Mutations in a nanobody against a peptidase inhibitor from Nonomuraea

The target is a peptidase inhibitor family I36 protein, or one domain of it, from Nonomuraea. The binder is a nanobody of 125 residues, and both chains are numbered sequentially as shown.

Target sequence: MFGIRASLLALTLALTLAGPAGAADGFGRCPDGHLCLFRDFEGNGTIAWFRAGAPNLEPFGVKDARSAWNRTGRSYCLYASPGYVVHNATVPPGHKENLNPEIAYNSVRAC
Starting design: QVQLVESGGGSVQAGGSLRLSCAASGSVSSLYVMGWFRQAPGKEREGVAALFVGSRKTYYANSVKGRFTVSLDNAKNTVYLQMNSLKPEDTALYYCAAILETPNYYSGDDEPIYWGQGTQVTVSA

Here is the predicted structure of the unmutated complex.
């Protein structure tokens, strides 16, 4: 295993096999006291967090989010359209959940 | 601080039209979204239409799409809701709403929605 510098690529393959961070990059990234939205399931992917909400989720990279964790004492409503139009989901206080991937989510607010 | 004053509500027969107005005053330079909500007796308040002031993009509830049009007269800081082909199920109290631009949505402060007092729309069969 000595003579092949390309096979010492095993060290480099270990770097390429290091996928996205595991549970430490999941839901645990959500700061206390916020509603968090995640682009992917299980708290993965791009995260954004809110106290009041946002009438357009696209600038935060969490349009059509796949998971949420509500670390507040209030419910949050998710809407299909920007501007709080077409209520599609409610995330109750304390809830950590995957969101329905067949549903659009383009705005969020405490409700 | 934004004050919203609705007008233009009333009674019409099904198939008729109404135009609602919402004049904004106060801190209007930071208006970000203006919209219309409605609440029928015994129902939850629902978003009907929204307009983003900067981009002029508009969004509608499925139940009103193609019949209602939201527009903005930026010089007057007035948003309109043109309601055509009205149906009895459009009967509700209609509220104007405004959201002010804030640079930080995750701050420790809540961002209020400013509401008008509402204007009644009644559509008879």

How does the starting design sit? In the model, CDR1 places Y32 and V33 on target P55. CDR2 sets F52 against P55, N56, P82 and G83, with A50 on G83 and Y59 on S81 and P82. From CDR3, I99 reaches Y84, Y106 reaches W49, and I113 touches Y84 and R109. It is a largely nonpolar surface, rich in proline and aromatic residues.

Every structure and every effect described here is computed by prediction, not measured at the bench. Each mutant is compared with the template, the best design so far, and replaces it only if it is predicted to be better.

1. Residue 99 lies in CDR3. What does I99V do, trimming one carbon from a nonpolar side chain?
Result: computed binding goes up by a wide margin, and I99V joins the template. I99 packs on target Y84; V99 keeps that contact and adds P55. Elsewhere in CDR3, D110 gains a hydrogen bond to the backbone of A52. The smaller side chain probably lets the loop settle closer, though the contacts alone cannot prove it.

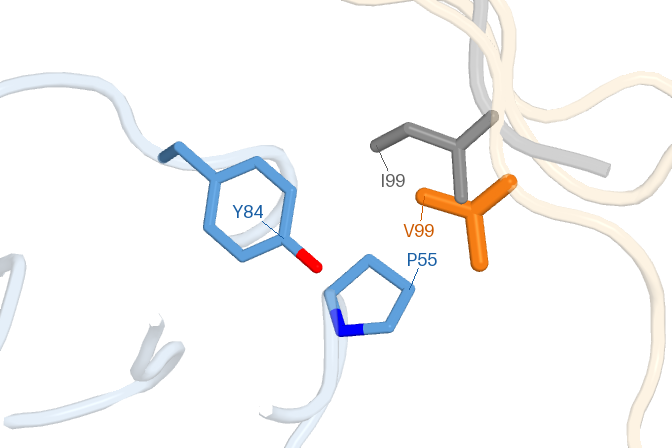
Close-up of I99V with target residues P55 and Y84 in blue, the old side chain in gray and the new one in orange. Each close-up shows one of several predicted models, with close polar atoms joined by dashes; the discussion ignores those that don't recur across predictions.

2. In CDR1, what if V33 is cut back to a single methyl group, as V33A?
Result: computed binding goes down sharply, so V33 stays. In the template V33 packs on target P55. For the mutant the model finds no pose it can trust, so no new contacts can be read. A likely reason is size: alanine offers little surface to cover the proline.

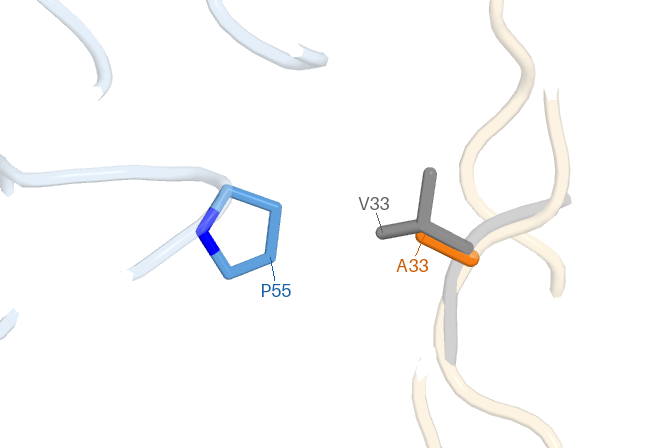
Close-up of V33A, laid onto the template's pose, with target residue P55.

3. Further along CDR3, T102 can become proline, which stiffens a backbone. What does T102P do?
Result: computed binding goes up plainly, and T102P is carried forward. Neither T102 nor P102 has a steady contact with the target, so the effect must be indirect. Y105 now packs on target P59, while D110 gives up its packing on A52. Proline may favor a helpful loop shape, but that is an inference.

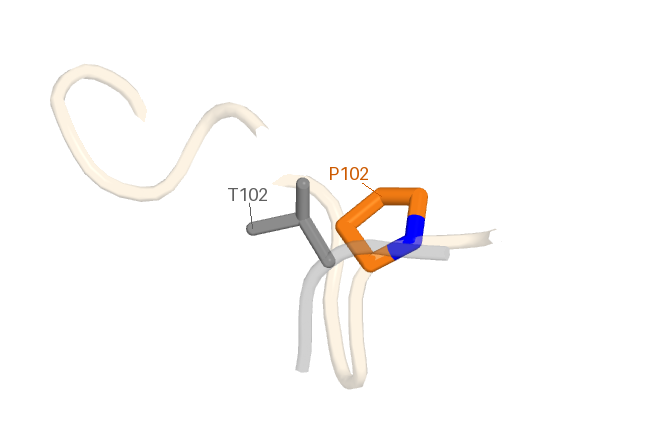
Close-up of T102P, where no target residue is close enough to be drawn.

4. The template now has V99 and P102. What happens if V99I puts the larger side chain back?
Result: down goes computed binding, and by a lot; V99 remains. I99 still packs on P55 and Y84, so its own contacts do not explain the drop. The pose around it shifts, however: F37 leaves target R109, Y105 leaves P59 and S107 leaves W49. The extra carbon may be just enough to push the binder out of place.

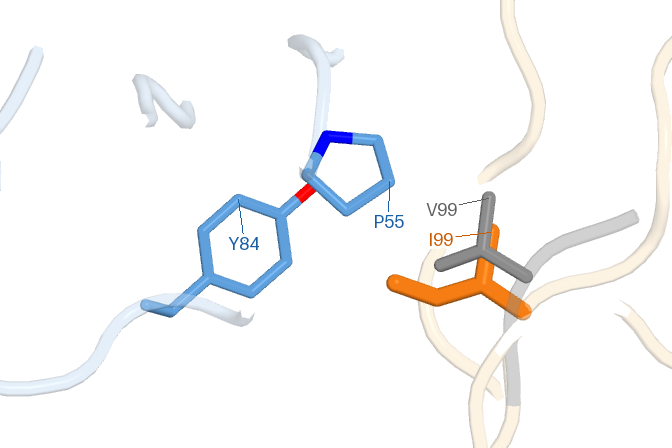
Close-up of V99I with target residues P55 and Y84.

5. D110, near the end of CDR3, carries a negative charge. What if D110R reverses it?
Result: computed binding goes down heavily, and the template keeps D110. That aspartate packs on target F50 and G53, and its side chain hydrogen-bonds to the backbone of R51, A52 and G53. With arginine, no reliable pose emerges. The new positive charge probably suits a site beside the target's own R51 poorly.

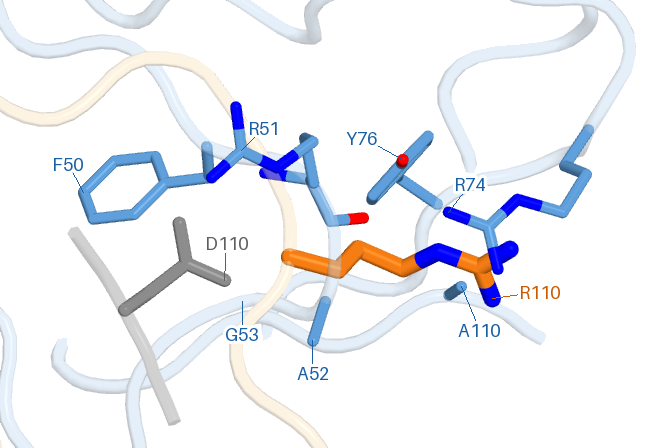
Close-up of D110R, laid onto the template's pose, with target residues F50, R51, A52, G53, R74, Y76 and A110.

6. Does the hydroxyl of Y105, in CDR3, matter? Y105F removes it and leaves the ring.
Result: computed binding stays about level, so the template is left as it was, with Y105. Both side chains pack on target P59 and F60. The aromatic ring seems to do the work here, and the hydroxyl appears to add little.

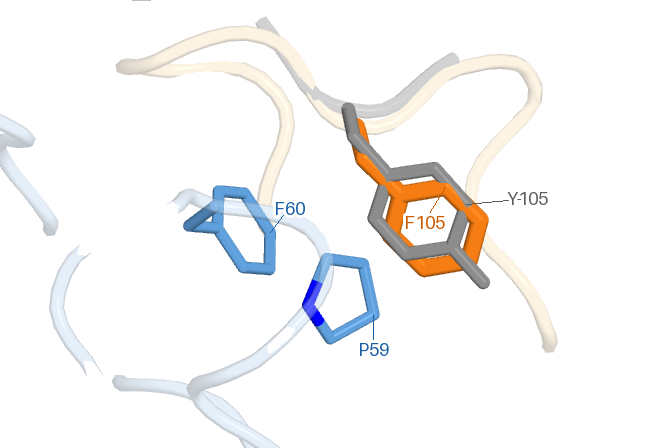
Close-up of Y105F with target residues P59 and F60.

7. Back at D110, what if the side chain is removed altogether, as D110G?
Result: computed binding goes down by a large amount, and D110 stays. Glycine has no side chain to pack on F50 and G53 or to bond with the backbone of R51, A52 and G53. The model offers no dependable pose for this mutant, which fits the loss of those contacts.

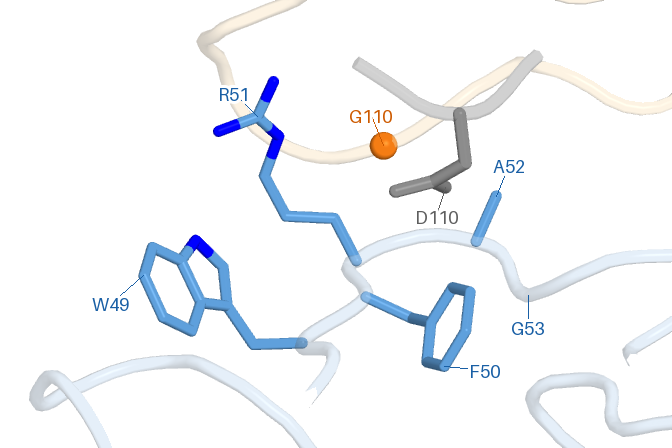
Close-up of D110G, laid onto the template's pose, with target residues W49, F50, R51, A52 and G53.

8. Y32 sits beside V33 in CDR1. What if Y32S exchanges its aromatic ring for a small polar group?
Result: a steep fall in computed binding, and the mutation is dropped. Y32 packs on target P55, a good partner for an aromatic ring. Serine is too small and too polar to replace that surface, which probably explains why the mutant has no convincing pose.

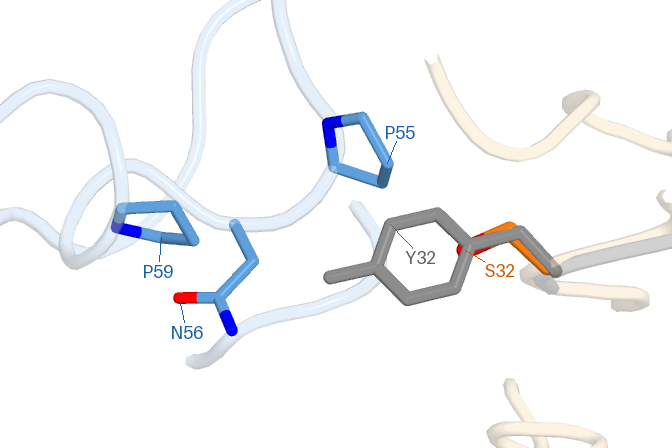
Close-up of Y32S, laid onto the template's pose, with target residues P55, N56 and P59.

9. G108 is a bare glycine in CDR3. Could G108F put an aromatic ring to use there?
Result: computed binding goes down strongly, even though contacts are gained. G108 and target W49 share a backbone-to-backbone hydrogen bond. F108 instead packs on A48, W49 and F60, and D109 forms a salt bridge with target R51. In exchange, Y105 leaves F60, S107 leaves W49 and D110 loses its bond to the backbone of R51. The bulky ring probably displaces its neighbors, and G108 is kept.

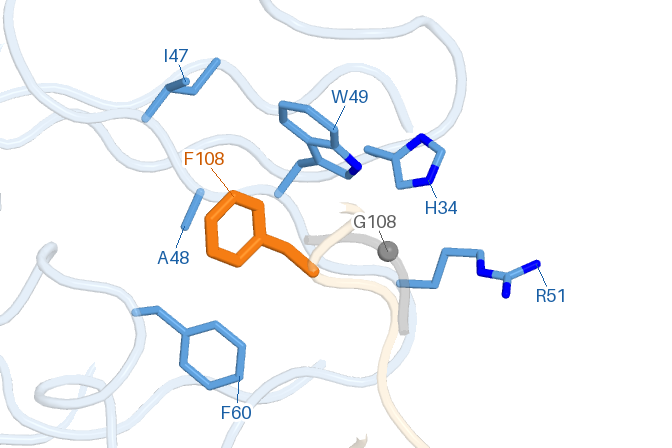
Close-up of G108F with target residues H34, I47, A48, W49, R51 and F60.

10. Position 99 faces a proline and a tyrosine. Would an aromatic side chain, V99Y, suit it?
Result: computed binding goes down greatly, so V99 is retained. Valine packs on target P55 and Y84, whereas the tyrosine mutant has no pose the model can support. Size is the likely problem, since even isoleucine is predicted to be too much here.

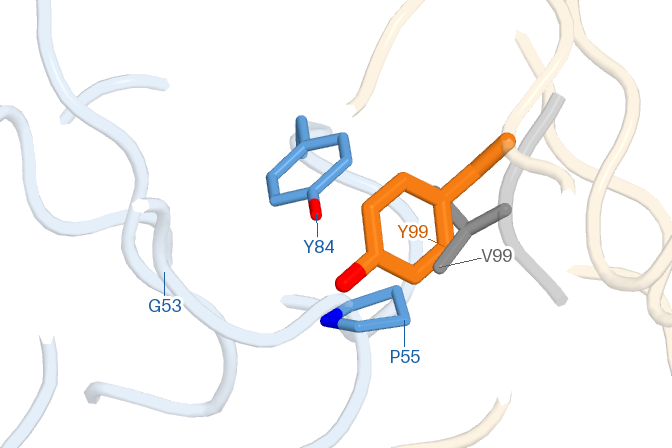
Close-up of V99Y with target residues G53, P55 and Y84.

11. If not a ring at position 108, then what about a branched, nonpolar side chain, G108L?
Result: computed binding again goes down, far below the template, which keeps G108. The glycine's link to W49 is made through the backbone, and the leucine mutant yields no trustworthy pose. Like phenylalanine, leucine probably brings bulk where there is little room.

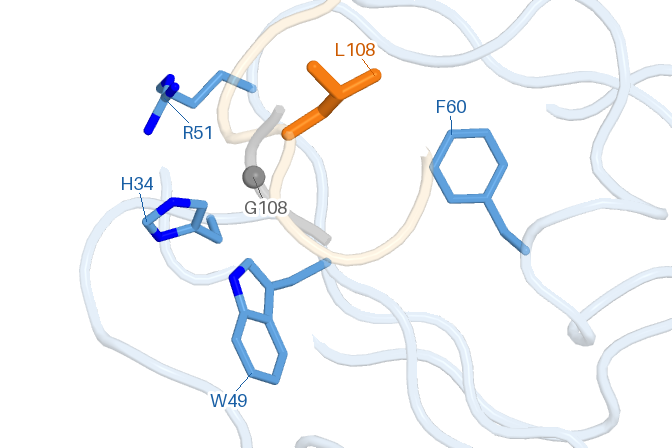
Close-up of G108L, laid onto the template's pose, with target residues H34, W49, R51 and F60.

12. P112 also belongs to CDR3. What does P112F do, replacing a compact ring with a large aromatic one?
Result: computed binding drops a long way, and P112 stays. The proline has only a marginal contact with target A52, so lost contact hardly accounts for the result. The mutant's pose is too uncertain to interpret; added bulk, or a change in loop shape, is a possible cause.

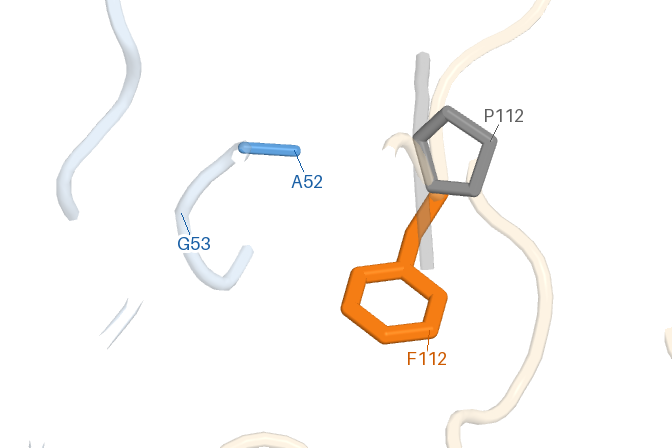
Close-up of P112F, laid onto the template's pose, with target residues A52 and G53.

13. In CDR2, what if Y59 gives way to a short, charged side chain, as Y59D?
Result: computed binding goes down markedly, and Y59 is kept. The tyrosine packs on target S81 and P82. Aspartate has no ring to cover the proline and brings a charge to the spot, a likely reason that the model cannot place the mutant with confidence.

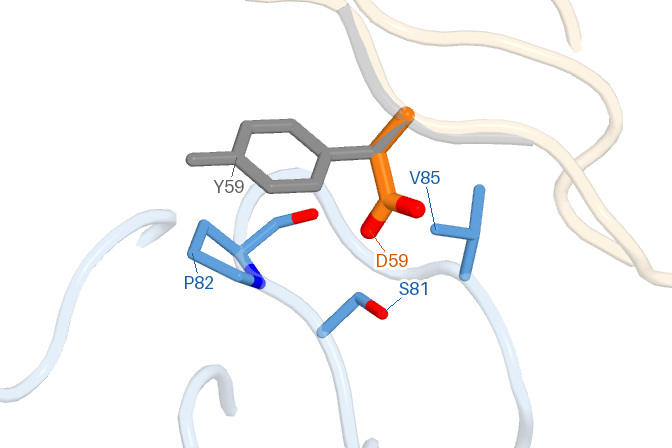
Close-up of Y59D, laid onto the template's pose, with target residues S81, P82 and V85.

14. Asparagine is nearly the same size as aspartate but neutral. Is D110N close enough?
Result: no, computed binding goes down by a wide margin, and D110 remains. N110 keeps no steady contact with the target, losing both the packing on F50 and G53 and the backbone hydrogen bonds. The pose moves too, taking F37 off R109 and V99 off Y84. With size almost unchanged, the missing negative charge is the probable cause.

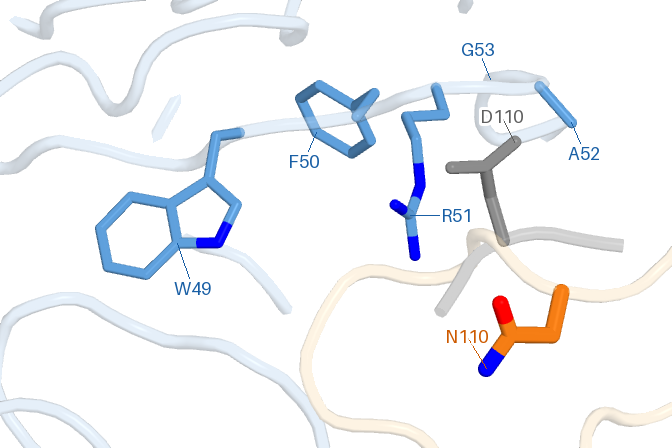
Close-up of D110N with target residues W49, F50, R51, A52 and G53.

15. Can a longer side chain that is polar but uncharged serve at position 59, as Y59Q?
Result: it is predicted to serve badly, with computed binding far down and Y59 still in place. The contacts with S81 and P82 can no longer be relied on, because the mutant has no firm pose. Removing the charge problem of aspartate is not enough; the lost aromatic ring probably matters.

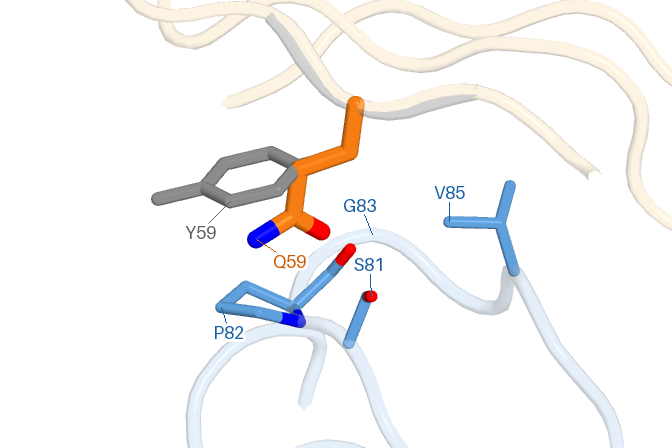
Close-up of Y59Q, laid onto the template's pose, with target residues S81, P82, G83 and V85.

16. Then what about a larger aromatic side chain at the same position, Y59W?
Result: computed binding goes down severely here too, and the template does not change. Tryptophan is aromatic, yet the model cannot settle on a pose that would keep Y59's packing on S81 and P82. So a ring alone is not sufficient, and the greater size of tryptophan may be what fails to fit.

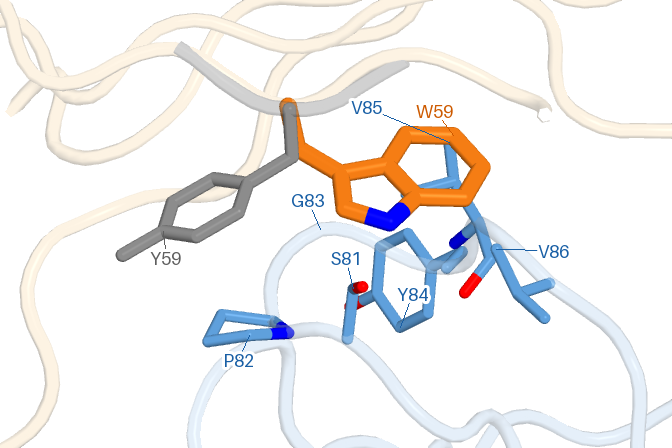
Close-up of Y59W, laid onto the template's pose, with target residues S81, P82, G83, Y84, V85 and V86.

17. The surface is largely nonpolar. Would a long nonpolar side chain, D110M, fit in at position 110?
Result: computed binding goes far down, and D110 is kept once more. M110 packs on target A54 and P55 instead of F50 and G53, and the hydrogen bonds to the backbone of R51, A52 and G53 are gone. F37 loses R109, and V99 loses both P55 and Y84. Methionine can pack, but it cannot replace aspartate's charge and hydrogen bonding.

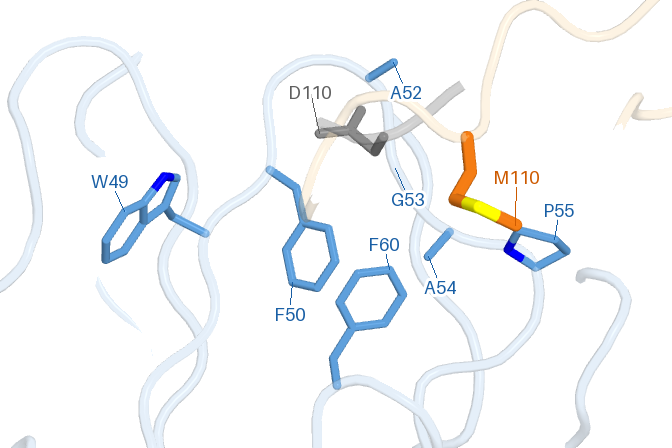
Close-up of D110M with target residues W49, F50, A52, G53, A54, P55 and F60.

18. Position 33 has been tried smaller. What if it becomes large and aromatic, as V33Y?
Result: computed binding goes up plainly, and V33Y enters the template. V33 packs on P55 alone; Y33 packs on P55, G83 and Y84. The broader aromatic side chain probably covers more of this surface, in line with the poor showing of alanine.

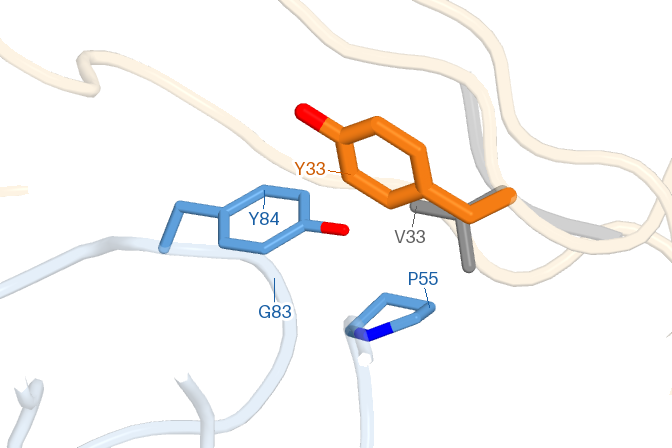
Close-up of V33Y with target residues P55, G83 and Y84.

The best design overall is therefore the start plus I99V + T102P + V33Y, and its computed binding is far above that of the start.

Final design: QVQLVESGGGSVQAGGSLRLSCAASGSVSSLYYMGWFRQAPGKEREGVAALFVGSRKTYYANSVKGRFTVSLDNAKNTVYLQMNSLKPEDTALYYCAAVLEPPNYYSGDDEPIYWGQGTQVTVSA

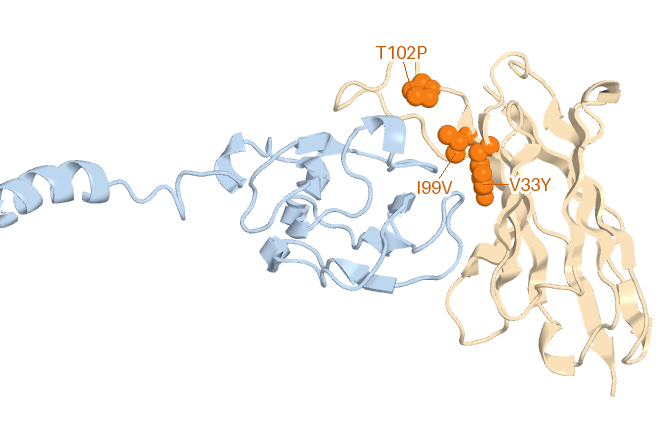
The whole final complex, with the target in pale blue, the binder in pale orange and the side chains that differ from the start as orange spheres.

What does this target want from a binder? Around P55, G83 and Y84, the predictions favor a broad aromatic side chain at position 33 and a compact valine at 99, where isoleucine and tyrosine both fare much worse. Y32 also belongs on P55, though serine is the only replacement tried.

Against S81 and P82, keep tyrosine at 59: a charged, a polar and a larger aromatic side chain all fail in the model. At P59 and F60, position 105 needs a ring, with or without its hydroxyl.

Along the stretch from W49 to G53, the predictions favor aspartate at 110, since arginine, glycine, asparagine and methionine all fall far short. Keep glycine at 108, where two bulky side chains do badly. Avoid phenylalanine at 112, and treat proline at 102 as helpful for reasons the contacts do not show. The broad lesson is to cover the prolines and Y84 with well-sized nonpolar and aromatic groups, keep the one buried-looking acid's hydrogen bonds, and not assume that more bulk means better predicted binding.